Scientist: A cysteine sits in a helix at the binding site of our target, a redoxin domain-containing protein. The binder is a nanobody, numbered sequentially along its chain.

Target: MEVKGLYWLKDNYIKPYDIDEGKRIIMCGVPGAFTENCTYEHLPGFVSKLDKLKELGIDKVVFVSVNDAYVMWTWNKMHGHKDIDSVSDPIAEFAKSKKKDLDWGKTFGVRSSRYAYLWENGKIVKEFKDPYIDGVIKEL

Starting design: EVQLVESGGGLVQAGGSLGLSCSASGLTVSDSINGWYRQAPGKQREFVARINTDGDTAYADTVKGRFTISRDNAKNTVYLQMNSLKPEDTAVYYCSSRLEADISYWGQGTLVTVSS

Predicted complex (target, then binder):
């Protein structure tokens, strides 16, 4: 199922991102690739616990930010994991639809707040209170 | 102008304790998300501890139970108490403060060396 406003770099092309309706998926929204907390706490936290998430019935982890698909791919290659999907919300369309957008003016632009959703059957069924890995695990 | 100044680093024996301080000016620590990160030679910077605006804390698995982040709002200062130190805790420690959009400010770092 195509998720409106989300794109990723696949086979050297920017393509719409499709969520697998048959899977339980954690989607993490972050303010930006290469920002320090996103890069050194949030993403690595999920990388370190991928096996634990699989034991808890999670089939896929997705990271989303307003950075373009090339930036998201590069960020995931440098700091992430091959089993995590890195996805772009380049005009914050998805974030806006969830009221997660932030406007930081000319110097930083429109970004998303930090969020984590559980997708089941192609629908968001839960928003985690604490979007970091330990908070997500606690609520699974 | 935002400034963060770390202090309290030094040489300590394994098993020992050390307290770090991060004095802030140009922002209010109680209105910020404050953190400690560290970088050992030849390694990427890594997360150590975070304290949120509401006072909730988080720690890296490698330091849980040994390190405590806190802050003193009257002194506009963030602390990291490090107990049961190990040689692998040797690093430059950086404090950070960030506002809502993850715009982060960093100190210059303070060196902690843990000898065996």

Colleague: That is the target's Cys38. All the structures and changes in binding I describe are predictions, not measurements.

Scientist: Does R98Q, in CDR3, damage the interface? Arg98 hydrogen-bonds to the target's Asn37 and Tyr132, though it lies near the like-charged Arg114.

Colleague: Yes, predicted binding suffers badly. Glutamine only grazes Asn37, and losing those bonds with nothing in return may be the cost.

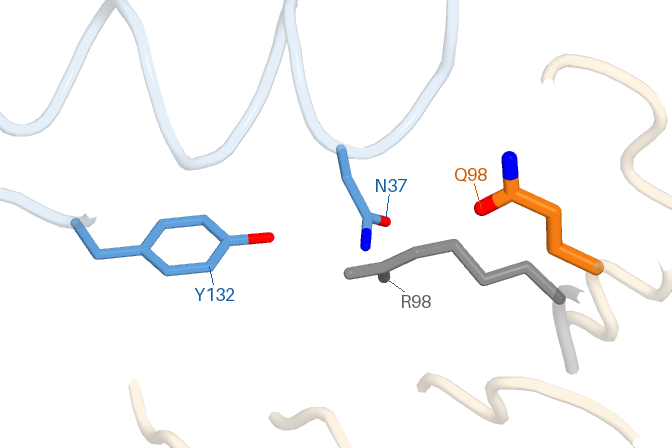
R98Q beside the target's Asn37 and Tyr132, with the old side chain gray, the new one orange and target residues blue. These views use one predicted model apiece and draw its polar contacts as dashes; a bond that most other predictions lack is treated as absent in the text.

Scientist: Does D56S leave binding intact? Asp56, in CDR2, has no lasting contact with the target.

Colleague: Yes, and predicted binding improves, so this becomes the working design. Serine makes no contact either, but in CDR3, Leu99 now meets the target's Trp104, and Asp102 reaches the target's Thr35 and Cys38 backbone. The contacts don't explain this distant effect.

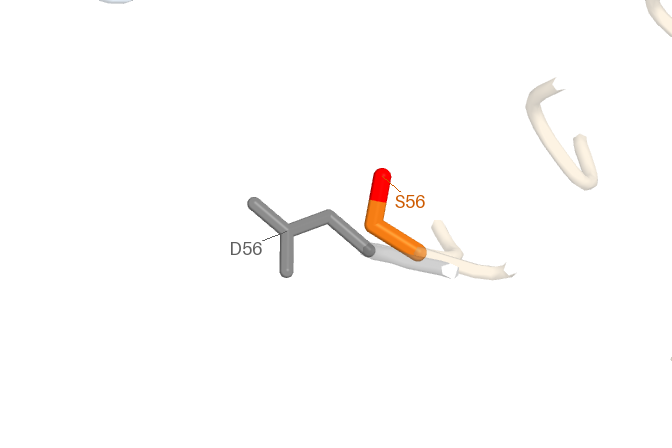
D56S, with no target residue close enough to draw.

Scientist: What happens to affinity with I103T? Ile103, in CDR3, rests against the target's Phe108.

Colleague: Predicted affinity falls. Threonine still touches Phe108, but the binder's Leu99 loses the target's Trp104. A smaller, more polar side chain probably suits this aromatic patch less well.

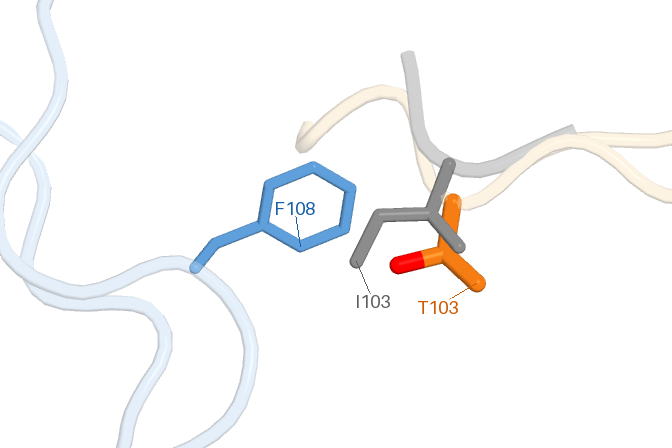
I103T beside the target's Phe108.

Scientist: Does S32Y+R98S push affinity up or down? Ser32, in CDR1, has no stable contact, and Arg98 still bonds to the target's Asn37 and Tyr132.

Colleague: Up, in the prediction, and we carry both edits forward. Neither new residue holds a contact. The binder's Ser104 loses a hydrogen bond to the target's Glu36, while Asp102 gains one to that residue's backbone and packs against Cys38. So Arg98's bonds are dispensable here, perhaps because the loop settles differently, but neither edit can be credited alone.

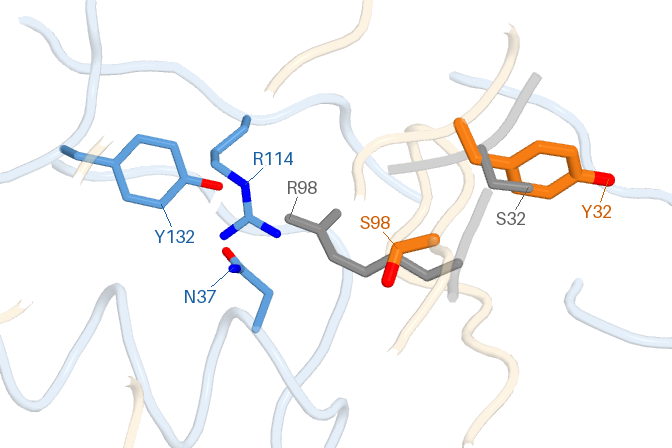
S32Y+R98S with the target's Asn37, Arg114 and Tyr132.

Scientist: Does D102F harm the interface? Asp102 lies against the target's Pro31, hydrogen-bonds to Thr35 and the backbone of Glu36, Asn37 and Cys38, and forms a salt bridge with Arg114.

Colleague: Yes, binding is expected to suffer greatly. Phenylalanine touches the target's Pro31, Thr35, Trp104, Phe108 and Arg111, but the polar bonds vanish. Backbone NH groups and a nearby arginine make a natural home for a carboxylate, and a ring probably cannot substitute.

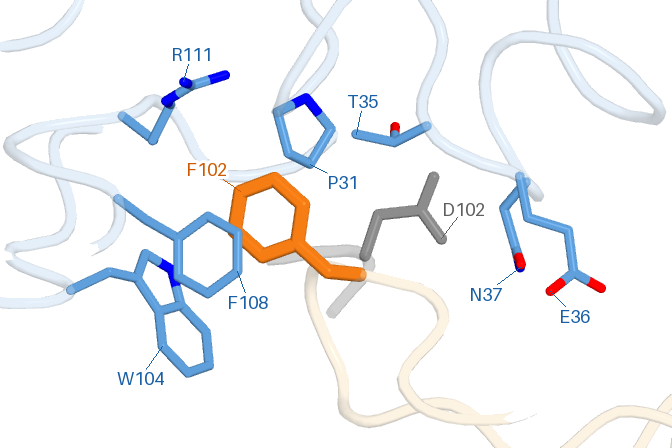
D102F among the target's Pro31, Thr35, Glu36, Asn37, Trp104, Phe108 and Arg111.

Scientist: Does binding survive E100Y+I103L? In CDR3, Glu100 touches the target's Leu102, and Ile103 its Trp104 and Phe108.

Colleague: No, modelled binding is severely impaired. Tyr100 meets the target's Trp104, Leu103 holds no contact, and the binder's Leu99 and Ala101 lose that tryptophan. The loop seems displaced, though this pair alone cannot say which edit is responsible.

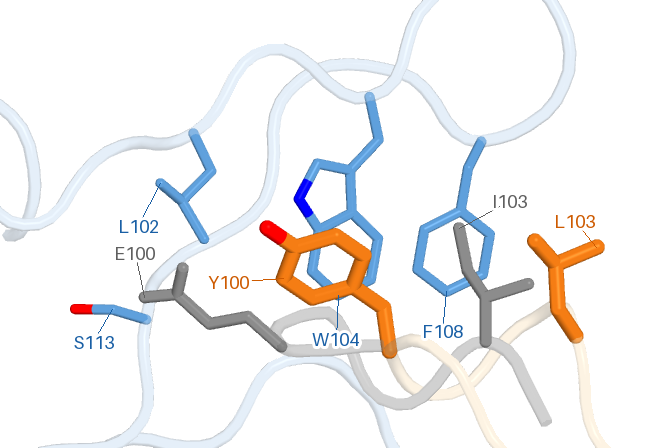
E100Y+I103L with the target's Leu102, Trp104, Phe108 and Ser113.

Scientist: How does affinity respond to D102Q, replacing the aspartate held by the target's Thr35, Arg114 and the backbone around Cys38?

Colleague: Computed affinity falls steeply. Glutamine lies against the target's Trp104 and Phe108 instead, and neighbouring contacts reshuffle. Polarity alone apparently isn't enough, since this side chain is neutral and longer.

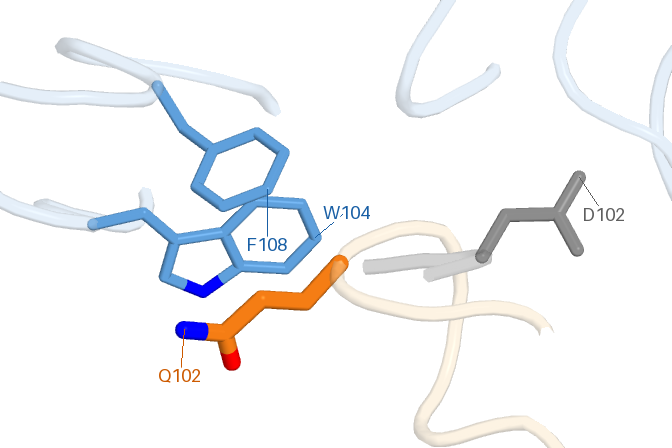
D102Q with the target's Trp104 and Phe108, the old binder overlaid on the new pose.

Scientist: Which way does E100Y alone move affinity, given Glu100's contact with the target's Leu102?

Colleague: Far down, by prediction. Tyrosine again goes to the target's Trp104, and the binder's Ala101 loses Phe108. The bulky ring may disturb the loop's fit. This edit suffices for a large loss, leaving the effect of I103L unresolved.

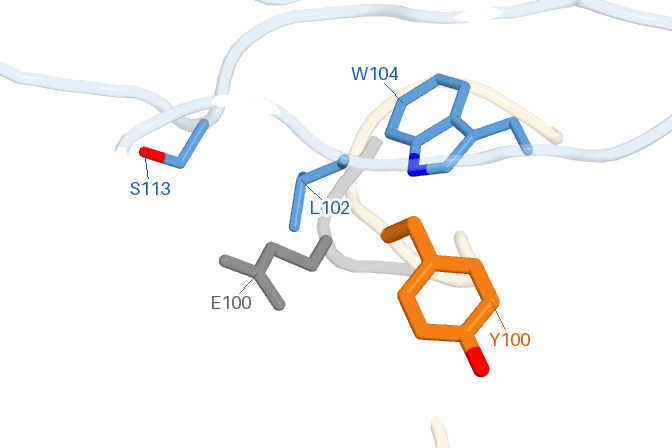
E100Y near the target's Leu102, Trp104 and Ser113.

Scientist: Does A101L+D102S damage the interface? Ala101 touches the target's Trp104 and Phe108, and Asp102 has its network around Cys38.

Colleague: Yes, predicted binding suffers heavily. Leu101 contacts the target's Pro31 and Trp104, while Ser102 merely brushes Trp104. The lost aspartate network is a plausible cause, but the leucine's share is unknown.

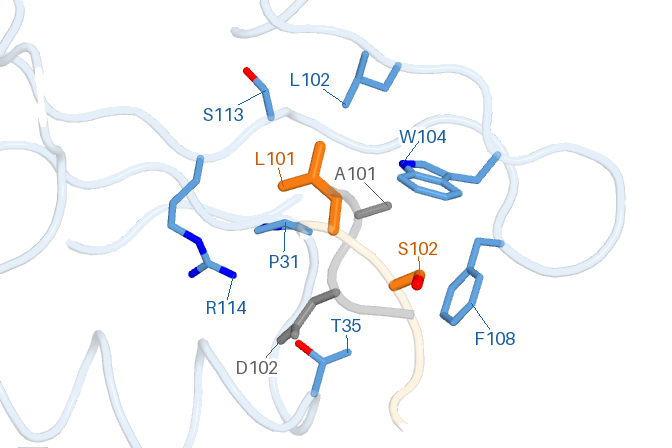
A101L+D102S with the target's Pro31, Thr35, Leu102, Trp104, Phe108, Ser113 and Arg114.

Scientist: Does L99D preserve binding? Leu99 leans on the target's Trp104.

Colleague: Yes, and modelled binding improves, so it joins the working design. Aspartate keeps that contact and adds a hydrogen bond to the tryptophan, while the binder's Asp102 gains one to the target's Asn37. Tryptophan's ring NH can donate a bond that leucine's side chain cannot accept, which may explain the gain.

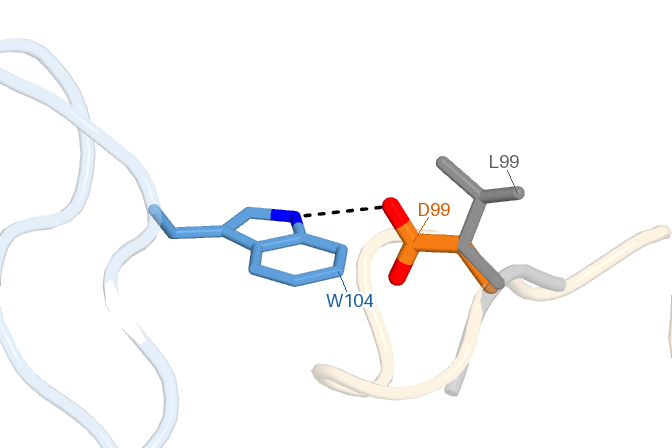
L99D beside the target's Trp104.

Scientist: What happens to affinity with S104P? The binder's Ser104, in CDR3, touches the target's Glu36.

Colleague: Predicted affinity drops sharply. Proline keeps that contact and the binder's Tyr37 gains a bond to Glu36, but both hydrogen bonds gained with L99D disappear. Asp102 also ends up near the like-charged Glu36. Proline's rigidity may distort the loop.

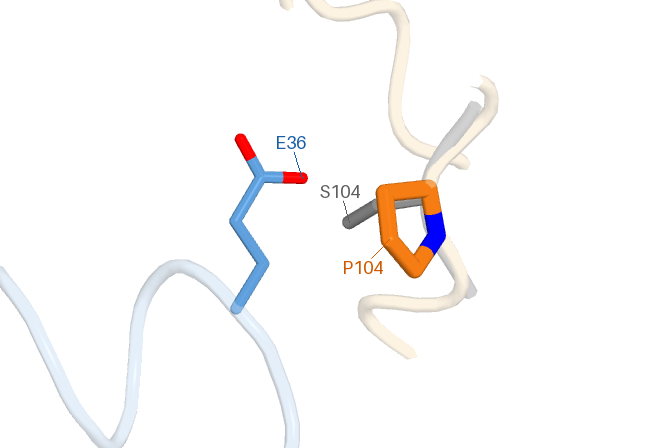
S104P beside the target's Glu36.

Scientist: Does S98Y+D102K raise or lower affinity? Ser98 grazes the target's Asn37, and Asp102 bonds to Thr35, Asn37, the nearby backbone and Arg114.

Colleague: It lowers computed affinity greatly. Tyr98 hydrogen-bonds to Asn37, but Lys102 touches only the target's Trp104, which Asp99 loses. A positive charge probably fits poorly near Arg114, although the edits aren't separated.

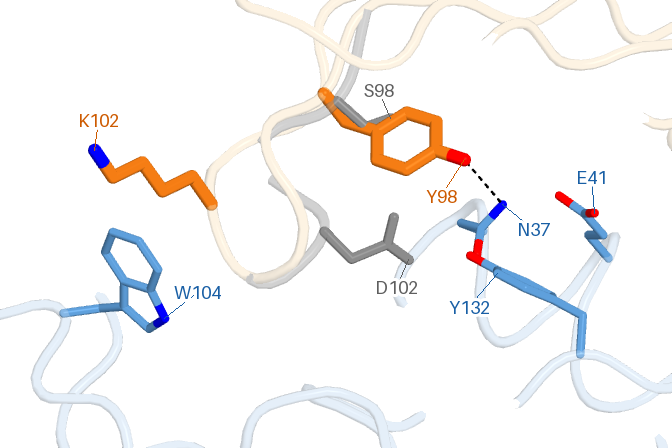
S98Y+D102K with the target's Asn37, Glu41, Trp104 and Tyr132, the old binder overlaid on the new pose.

Scientist: Does A58Y+D102E hurt the interface? Ala58, in CDR2, just brushes the target's Glu41, and Asp102 makes those same bonds.

Colleague: Yes, binding is predicted to suffer badly. Tyr58 bonds to the target's Asp130. Glu102 keeps the salt bridge and several hydrogen bonds, but loses those to Thr35 and the Glu36 backbone. The binder's Asp99 and Glu100 also lose their contacts. Glutamate may be too long, though the tyrosine could contribute.

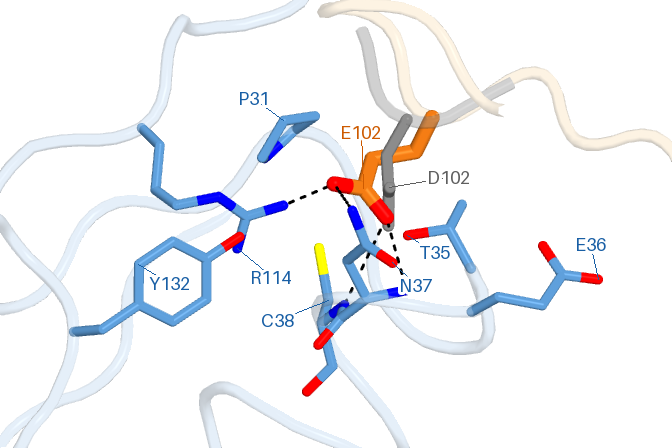
D102E among the target's Pro31, Thr35, Glu36, Asn37, Cys38, Arg114 and Tyr132.

Scientist: Does I103M leave binding intact? Ile103 sits against the target's Trp104 and Phe108.

Colleague: Yes, predicted binding is essentially unchanged, and we keep isoleucine. Methionine touches both rings, so a flexible hydrophobic chain seems to serve about as well.

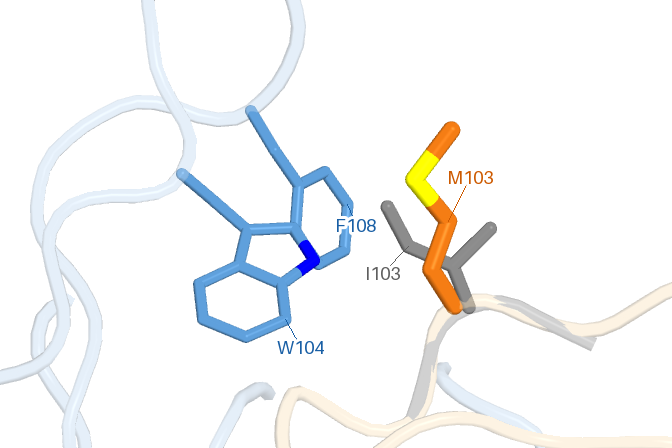
I103M with the target's Trp104 and Phe108.

Scientist: And affinity with S104K, where the binder's serine touches the target's Glu36?

Colleague: Modelled affinity falls a long way. Lysine touches Glu36 without a salt bridge and bonds to the target's Asn37, while Asp99 loses its hydrogen bond to the target's Trp104. Proline broke that bond too, suggesting that serine here helps the loop sit properly.

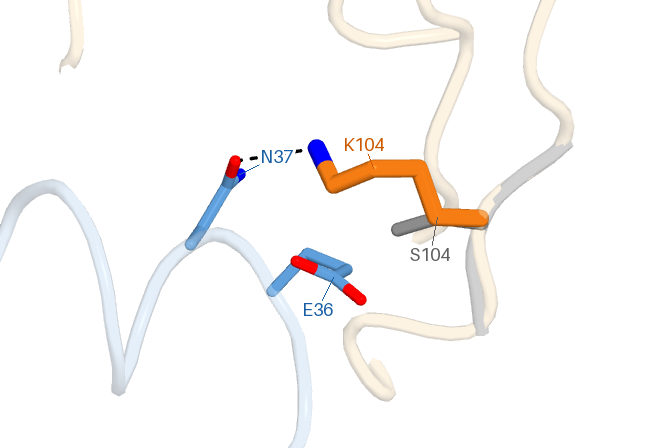
S104K with the target's Glu36 and Asn37.

Scientist: Which design comes out best overall?

Colleague: The one carrying S32Y+D56S+R98S+L99D. It is predicted to bind far better than the start, with a confidently modelled interface.

Final design: EVQLVESGGGLVQAGGSLGLSCSASGLTVSDYINGWYRQAPGKQREFVARINTDGSTAYADTVKGRFTISRDNAKNTVYLQMNSLKPEDTAVYYCSSSDEADISYWGQGTLVTVSS

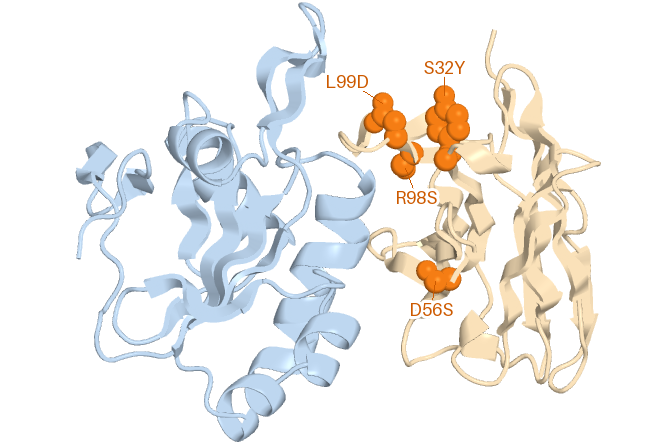
The final complex, with the target pale blue, the binder pale orange and side chains that differ from the start as orange spheres.

Scientist: So what does this target want from a binder?

Colleague: The predictions favor aspartate at binder position 102, bonding to the backbone around the target's Cys38 and pairing with Arg114. Every variant replacing it fares far worse. Against the target's Trp104 and Phe108, they favor a hydrogen-bond acceptor at binder position 99 and isoleucine or methionine at 103. Tyr32, Ser56 and Ser98 stay, though direct contacts don't explain their value.

The rest of the interface is untested by edits. The binder's Tyr37 and Arg45 meet the target's Tyr40, its Phe47 and Arg50 meet Glu41, and its Trp106 meets Glu36, while its Asp61 and Lys64 form salt bridges with Lys49 and Asp134 respectively.

In the binder, the predictions argue against tyrosine at 100, threonine at 103, proline or lysine at 104, and glutamine at 98, at least in the starting design. They favor keeping the CDR3 network whole over adding a contact that disrupts it.